# Reading an antibody interface on a Rap1a/Tai family immunity protein

The surface in question is mostly helical. Its centre holds Tyr37, Arg38, Val40, Val41, Thr44 and Tyr45, with Gln47, Gly48 and Asp51 further along, Trp11 to one side, and a short loop at Leu35 and Ser36. The target is a Rap1a/Tai family immunity protein from Bradyrhizobium, and the binder is an antibody Fv.

In the starting design, the heavy chain covers most of the helical surface, while the light chain gathers around Leu35, Tyr37 and Arg38. Structures and binding outcomes alike are computed here; nothing was measured at the bench. Residues are counted straight along each chain, not by an antibody numbering scheme.

Target sequence: MLAHWGPAHAWNSASNLSGYCSTLIEELDKGVAPLSYRSVVCVTYFQGVGDALTKQAGANPASRCMADRYLNLDDLRHPRIFQEYLAKHPGRLDDVASDVIRDALEEACRQ

Starting design, the first baseline: VH: QVQLQESGPGLVKPSETLSLTCTVSGYSHNFLIFENWIRQPFGKGLEWMGYIIYRDLTIFNPSLKNRVTISRDTSKNQFSLKLSSVTAADTAVYYCARAEPPIGFDYWGQGTTVTVSS VL: DIQMTQSPSSLSASVGDRVTITCRASQDILSDLNWYQQKPGKAPKLLIYYASSLYSGVPSRFSGSGSGTDYTFTISSLQPEDIATYFCQQDFSNPLTFGGGTKLEIK

The predicted pose of the binder on its target:
């Protein structure tokens, strides 16, 4: 049986995703449209992670803030939350990106 | 193992719509997979036509302006190309291919020749 | 659109030669550059991605280097089976674009 490929792949490190999302943030700040291929990669990753986390949470999300975040993860502010979290936690750069996204959103929800 | 295979008519009349289907196997669709159509006129270079990604978001080559549509049917493991108002300039080999960034097009179909002739 | 200028357009070399092909992007593409081999009547095969990463199963005689706008593809010791056309391709910006190709022949 082929494994389900979810965001747990080794190349799905927070460091790799951060590179794509830096391009997205720069293009958004400059008002660039249409977005580059590189930026689309960041957007798509967040959309997929949001859907996966929503499915995993089911009826019991960690908080109302997190439930709202999962349903709206394609909101383009979330790559900024992710980047800010990594700046505070450079030891997470080799971690799986979806785990770091979840933790970054949880930290943002506590504030 | 990942496999892609193009299917569809090899001959299309001018002004009609070219319609091709790519049947995929060996991977589950996910948000990391970009499914693409790429064509190559005989003896010439490669032209990217567009991709379809997660949530059926599509991006098309502006050079094909409003003539191209890409769609997906995940229940059949297929994604499809329609190219409207074809002319002889659209005669080419058509490939479907996938990318999983940062990796480029690592899997391609074998290609199908489409000739536009009256 | 990002233009990919590939040089030379054709090349003849002997078995055992070192072969170098260049690709220049019309703007910085942040190493988002791939190299493909295409044999007549066949689909392209990915050799190198992200400028310098060797794709799985590709012989180590193939390599890529470069950054910014200038990229180089190298075959360290040409083999008879390396007769093909080689393409670079950028995946930094939409639309995705290919170089014009380099046809490699054996003398």
């Amino acid at each position: 049986m082929l494994a389900h490929w979810g965001p747990a792949h080794a190349w799905n490190s927070a460091s790799n995703l951060s590179g794509y999302c830096s391009t997205l943030i720069e293009e958004l700040d400059k008002g660039v449209a249409p977005l580059s291929y590189r930026s689309v990669v960041c957007v798509t990753y967040f959309q997929g992670v949001g859907d996966a986390l929503t499915k995993q949470a089911g009826a019991n999300p960690a908080s109302r803030c997190m439930a709202d975040r999962y349903l709206n993860l394609d909101d383009l502010r979330h790559p900024r939350i992710f980047q800010e979290y990594l700046a505070k936690h450079p030891g997470r750069l080799d971690d799986v990106a979806s785990d770091v996204i979840r933790d970054a959103l949880e930290e943002a929800c506590r504030q | 193992q990942v496999q892609l295979q193009e299917s569809g008519p090899g001959l299309v009349k001018p002004s009609e719509t070219l319609s091709l289907t790519c049947t995929v196997s060996g991977y589950s669709h996910n948000f990391l997979i970009f499914e693409n159509w790429i064509r190559q006129p005989f003896g010439k270079g490669l032209e990217w036509m567009g991709y379809i990604i997660y949530r059926d978001l599509t991006i098309f080559n502006p050079s094909l302006k409003n003539r191209v549509t890409i769609s997906r049917d995940t229940s059949k493991n297929q994604f499809s190309l329609k190219l409207s108002s074809v002319t002889a300039a659209d005669t080419a080999v058509y490939y479907c291919a996938r990318a999983e960034p940062p990796i480029g097009f690592d899997y391609w179909g074998q290609g199908t020749t489409v000739t536009v002739s009256s | 659109d990002i233009q990919m200028t590939q040089s030379p357009s054709s090349l003849s070399a002997s078995v055992g030669d070192r072969v170098t092909i260049t690709c220049r992007a019309s703007q910085d593409i942040l190493s988002d550059l791939n190299w493909y081999q295409q044999k007549p009547g066949k689909a392209p095969k990915l050799l190198i991605y992200y400028a310098s990463s060797l794709y799985s199963g590709v012989p180590s005689r193939f390599s890529g280097s470069g950054s910014g706008t200038d990229y180089t593809f190298t075959i360290s010791s040409l083999q008879p089976e390396d007769i093909a056309t080689y393409f670079c391709q950028q995946d930094f910006s939409n639309p995705l674009t290919f170089g014009g190709g380099t046809k490699l022949e054996i003398k």

## Light-chain Asp91→His

Light-chain Asp91, in CDR-L3, rests against target Tyr37. The replacement is His. This mutant scores below the baseline, which stays in place. His91 keeps the Tyr37 contact and even adds a hydrogen bond to it, so the contacts don't explain the predicted loss.

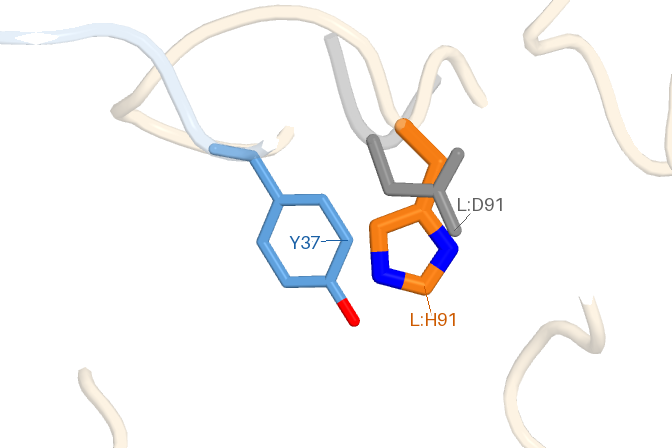
Light-chain Asp91→His beside target Tyr37, with the old side chain in gray, the new one in orange and the target in blue. Only one of the repeated predictions is pictured each time, with dashes for its possible hydrogen bonds; the text goes by what most predictions agree on, which may be fewer bonds.

## Light-chain Asn94→Asp

Also in CDR-L3, Asn94 hydrogen-bonds to the backbone of target Leu35 and packs against Tyr37. Asp is close in size but carries a negative charge. Predicted affinity is lower, and the baseline is unchanged. Asp94 still meets Tyr37 but no longer bonds to Leu35, and that missing bond is a likely reason.

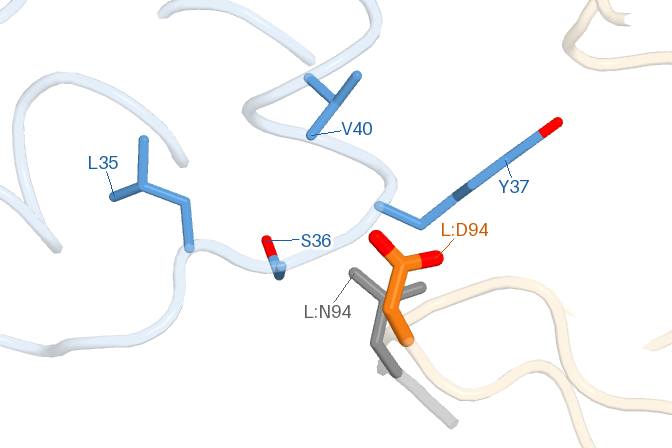
Light-chain Asn94→Asp near target Leu35, Ser36, Tyr37 and Val40.

## Heavy-chain Leu32→Val, Tyr54→Leu and Ala99→Gly

This mutant has three replacements. Leu32, in CDR-H1, packs against target Trp11 and Tyr45. Tyr54, in CDR-H2, lies on Gln47, Gly48 and Asp51 and hydrogen-bonds to Asp51. Ala99, in CDR-H3, makes only marginal contact with Tyr37.

The result is a large predicted loss, so the baseline holds. Val32 keeps Tyr45 but loses Trp11, Leu54 touches only Thr44, and Gly99 has no lasting contact. The binder also shifts, and light-chain Phe92 loses a backbone bond to Tyr37. Leu cannot replace Tyr54's hydrogen bond, which may contribute, but the three effects can't be separated.

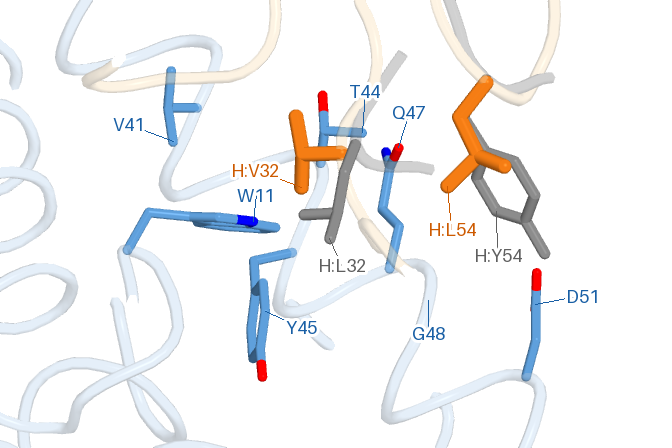
Heavy-chain Tyr54→Leu and Leu32→Val near target Trp11, Val41, Thr44, Tyr45, Gln47, Gly48 and Asp51.

## Heavy-chain Tyr51→Arg

Tyr51, in CDR-H2, packs against target Tyr37. Arg exchanges its aromatic ring for a long, positively charged chain. The mutant falls far below the baseline in predicted affinity, and the design goes forward without it. The model doesn't place Arg51 reliably, so its contacts can't be read; losing an aromatic partner for Tyr37 is one plausible cause.

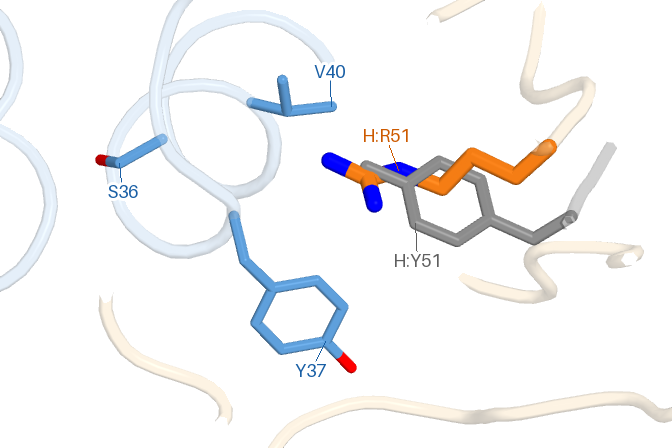
Heavy-chain Tyr51→Arg near target Ser36, Tyr37 and Val40.

## Light-chain Asn94→Met

Back at position 94, where Asn bonds to the Leu35 backbone and packs on Tyr37, the replacement is now Met, which is longer and nonpolar. A large predicted loss follows, and the baseline remains. Met94 retains Tyr37 but not the bond to Leu35. As with Asp, the lost hydrogen bond probably matters.

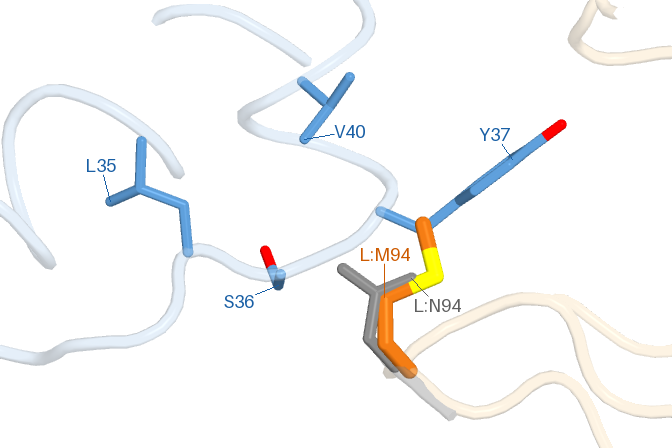
Light-chain Asn94→Met near target Leu35, Ser36, Tyr37 and Val40.

## Light-chain Leu96→Gly

Leu96 sits at the end of CDR-L3 and packs against target Tyr37. Gly removes the side chain altogether. Predicted affinity is lower, leaving the baseline as it was. Gly96 has no stable contact with the target, so the loss of nonpolar packing on Tyr37 is the likely reason.

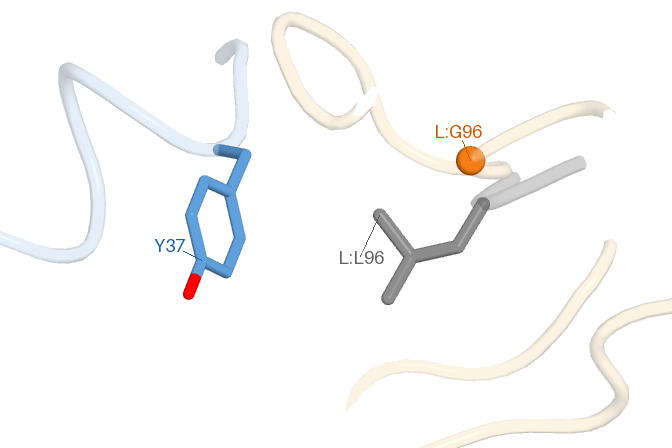
Light-chain Leu96→Gly beside target Tyr37.

## Heavy-chain Tyr27→Phe, Ile53→Asn and Ala99→Tyr

Tyr27, in CDR-H1, has no lasting target contact. Ile53, in CDR-H2, packs on target Thr44, and Ala99, in CDR-H3, only grazes Tyr37. All three are replaced together.

The mutant scores below the baseline, which is kept. Yet Asn53 gains hydrogen bonds to Thr44 and Gln47, Tyr99 packs on Tyr37, and heavy-chain Leu32 and Phe34 pick up new contacts. Against these gains, the binder shifts and light-chain Phe92 loses its backbone bond to Tyr37. That loss may count, but no single replacement can be blamed.

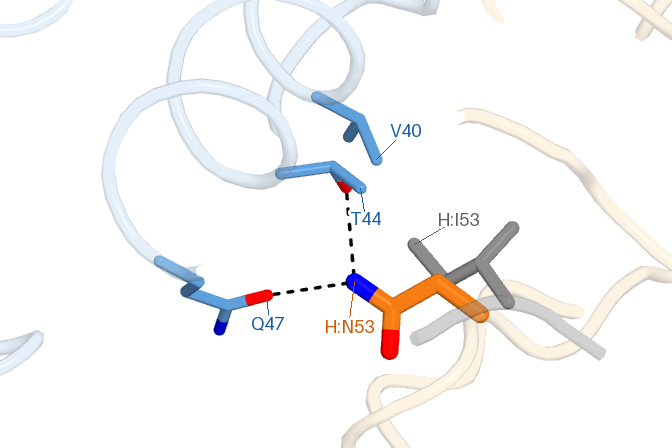
Heavy-chain Ile53→Asn near target Val40, Thr44 and Gln47.

## Light-chain Phe92→Trp

Phe92, in CDR-L3, packs on target Arg38 and forms backbone-to-backbone hydrogen bonds with Tyr37 and Arg38. Trp is a larger aromatic. There is a predicted loss, and the baseline stands. Trp92 reaches Thr23 as well as Arg38, and the backbone of heavy-chain Phe31 gains a bond to Thr44, but the backbone bond at Arg38 is gone. Trp's extra bulk may disturb that pairing.

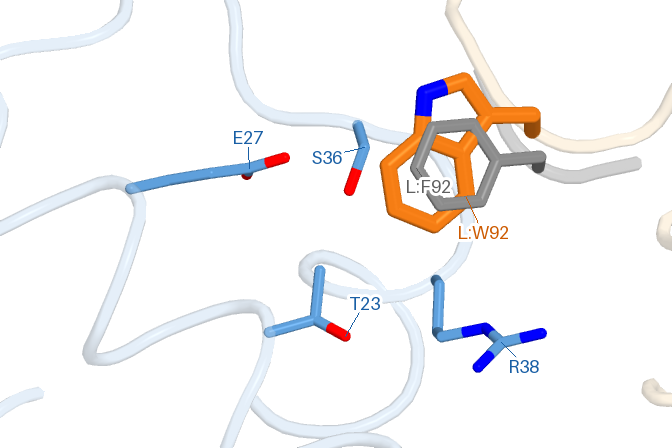
Light-chain Phe92→Trp near target Thr23, Glu27, Ser36 and Arg38.

## Light-chain Asn94→His

Asn94, with its bond to the Leu35 backbone and its packing on Tyr37, is this time replaced by His, a polar aromatic. Predicted affinity is higher, and His94 joins the baseline. It keeps both original contacts and adds packing on Ser36. Retaining the bond that Asp and Met lose, with a ring that covers more surface, is a reasonable explanation.

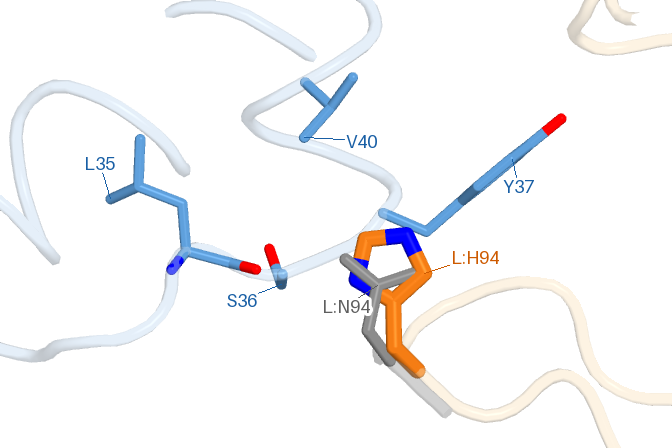
Light-chain Asn94→His near target Leu35, Ser36, Tyr37 and Val40.

## Heavy-chain Arg55→Asn

In the new baseline, CDR-H2 residue Arg55 packs on target Gln47 and Leu73 and forms salt bridges with Asp51 and Asp74. Asn is shorter and uncharged. The mutant scores about level with the baseline, so Arg55 stays. Asn55 gives up the salt bridges for a hydrogen bond to Gln47. The binder shifts, and neighbouring Tyr54 trades packing on Gly48 and Asp51 for contact with Thr44 and bonds to the backbones of Gln47 and Gly48. These exchanges may roughly cancel.

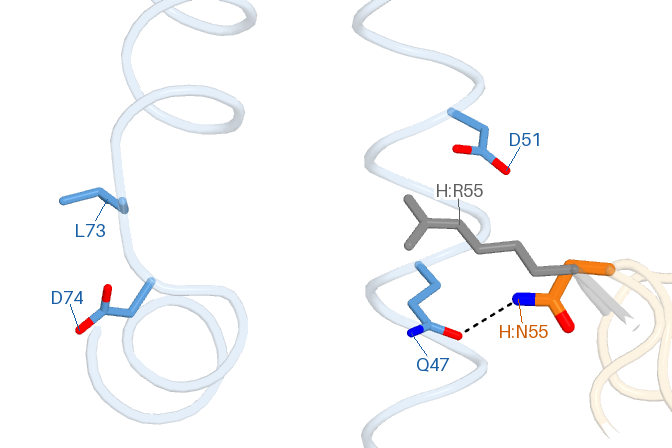
Heavy-chain Arg55→Asn near target Gln47, Asp51, Leu73 and Asp74.

## Heavy-chain Leu57→Gln

Leu57, in CDR-H2, has only a slight contact with target Val40. Gln is similar in size but polar. This brings a predicted gain, and Gln57 enters the baseline. It hydrogen-bonds to target Gln47, a polar partner that Leu could not engage in this way, which probably accounts for the improvement.

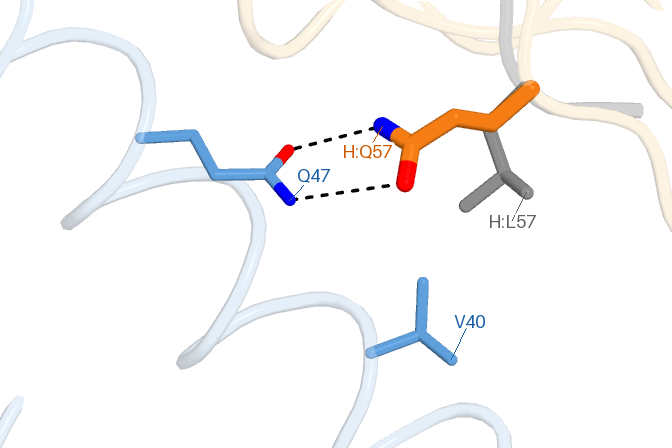
Heavy-chain Leu57→Gln near target Val40 and Gln47.

## Heavy-chain Ala99→Asn with light-chain Asp91→His and Phe92→Tyr

Ala99 barely meets target Tyr37, Asp91 packs on Tyr37, and Phe92 packs on Arg38 while pairing with the backbones of Tyr37 and Arg38. All three change at once.

The mutant scores above the baseline, and all three replacements are carried forward. Asn99 hydrogen-bonds to Tyr37, His91 packs on it, and Tyr92 preserves every Phe92 contact. Elsewhere, light-chain Tyr50 gains a hydrogen bond to Arg38, heavy-chain Glu100 packs on Trp11, and Pro101 exchanges Tyr37 for Tyr20. The added polar contacts may help, but the credit can't be divided. His91 scored lower alone in the starting design.

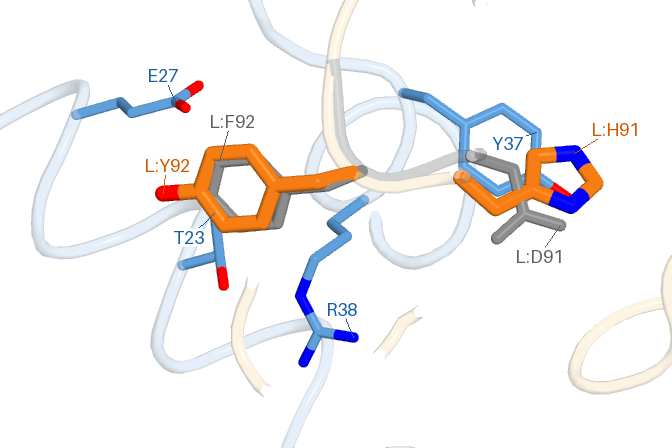
Light-chain Phe92→Tyr and Asp91→His near target Thr23, Glu27, Tyr37 and Arg38.

## Heavy-chain Asn30→Lys

Asn30, in CDR-H1, packs on target Trp11. Lys is longer and positively charged. Predicted affinity is essentially unchanged, and the baseline keeps Asn30. Lys30 has no lasting target contact, which suggests that Asn30's touch on Trp11 contributes little.

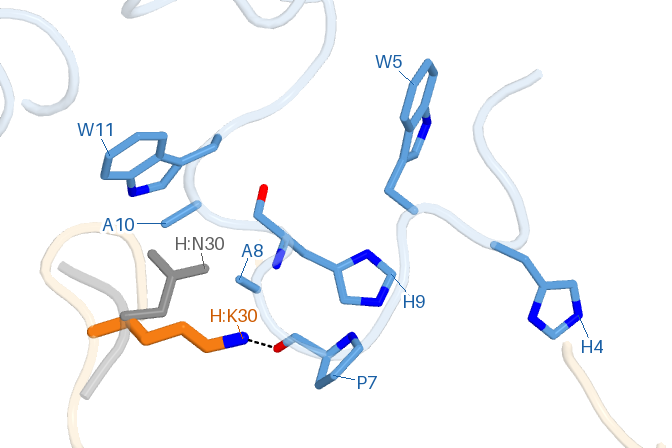
Heavy-chain Asn30→Lys near target His4, Trp5, Pro7, Ala8, His9, Ala10 and Trp11.

## Heavy-chain Ile53→Thr with light-chain Asp32→Gly and Tyr92→Ile

Ile53 packs on target Thr44. Asp32, in CDR-L1, forms a salt bridge with Arg38, and Tyr92 packs on Arg38 while pairing with the backbones of Tyr37 and Arg38. Each is replaced in this mutant.

It scores far below the baseline, which is retained. Thr53 only skims Val40 and Thr44, Gly32 touches nothing steadily, and Ile92 keeps its packing but not its backbone bonds. The hydrogen bonds from heavy-chain Gln57 to Gln47 and light-chain Tyr50 to Arg38 also vanish. Gly cannot form a salt bridge, a likely part of the loss, though the shares are unknown.

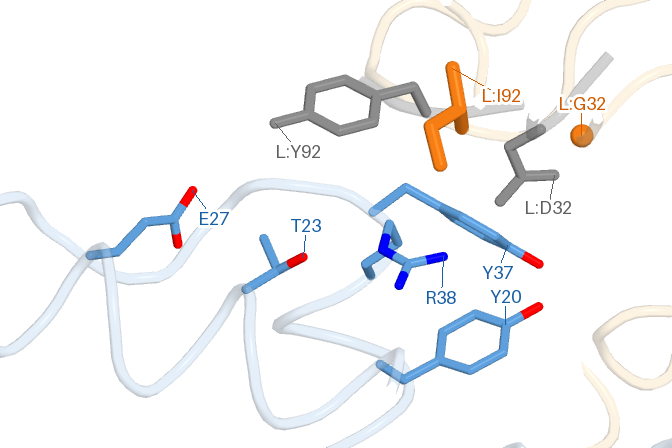
Light-chain Tyr92→Ile and Asp32→Gly near target Tyr20, Thr23, Glu27, Tyr37 and Arg38.

## Heavy-chain Phe31→Gln and Asn99→Tyr with light-chain His94→Trp

Phe31, in CDR-H1, packs on target Tyr45 and Gly48. Asn99 hydrogen-bonds to Tyr37, and His94 bonds to the Leu35 backbone while packing on Ser36 and Tyr37. All three are replaced.

A large predicted loss results, and the baseline survives. None of the new side chains is placed with confidence, so their contacts offer no explanation and the damage can't be assigned.

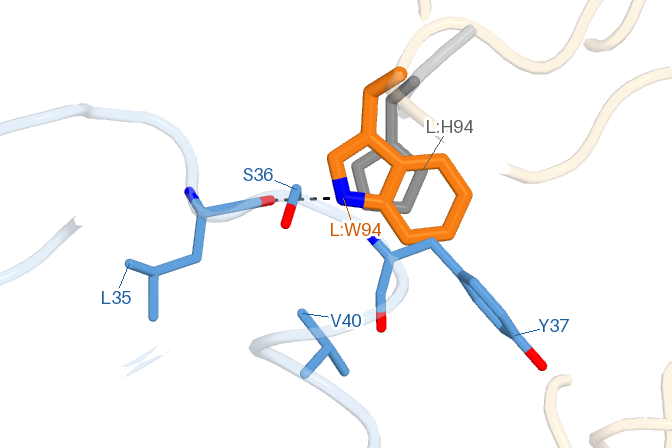
Light-chain His94→Trp near target Leu35, Ser36, Tyr37 and Val40.

## The overall best

The best design is the baseline after Asn99, His91 and Tyr92 were added, alongside the earlier His94 and Gln57. Its predicted affinity is far higher than the starting design's, with a confidently modelled interface. Whether it binds in reality is unknown.

Final design: VH: QVQLQESGPGLVKPSETLSLTCTVSGYSHNFLIFENWIRQPFGKGLEWMGYIIYRDQTIFNPSLKNRVTISRDTSKNQFSLKLSSVTAADTAVYYCARNEPPIGFDYWGQGTTVTVSS VL: DIQMTQSPSSLSASVGDRVTITCRASQDILSDLNWYQQKPGKAPKLLIYYASSLYSGVPSRFSGSGSGTDYTFTISSLQPEDIATYFCQQHYSHPLTFGGGTKLEIK

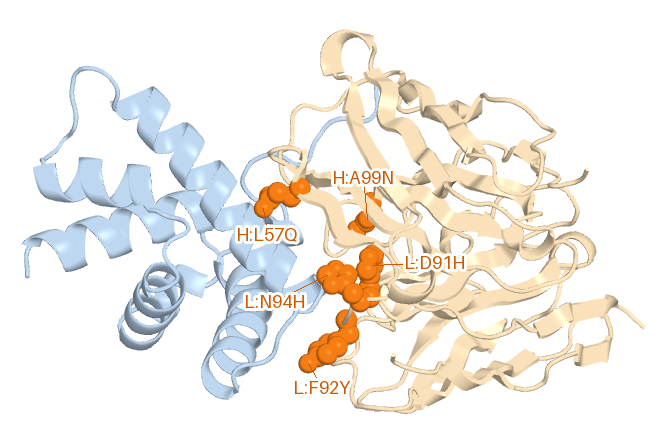
The whole final complex, with the target in pale blue, the binder in pale orange and the side chains that differ from the start as orange spheres.

## What this target wants from a binder

The predictions favor a light chain that holds the Leu35 to Arg38 stretch closely. Position 94 needs a polar side chain that bonds to the Leu35 backbone: His does this best, Asn does it too, and Asp and Met lose the bond. Position 96 wants nonpolar bulk against Tyr37, not Gly. At 92, Tyr fits as part of a group and Trp alone scores lower, so keeping the backbone pairing looks wise. Asp32 offers a charge to match Arg38, though its removal was tried only alongside other changes. His91 depends on context.

On the heavy chain, the predictions favor aromatic Tyr51 facing Tyr37, with Arg a poor substitute, and polar Gln57 reaching Gln47. Phe31, Leu32, Ile53 and Tyr54 are best kept, but more tentatively, because their replacements always came in groups. The same doubt applies to Asn99. Positions 30 and 55 look tolerant: losing a contact at Trp11, or even salt bridges to Asp51 and Asp74, changes little.

Above all, avoid giving up the bond to Leu35 or the packing on Tyr37, and don't assume that an added contact means a better binder.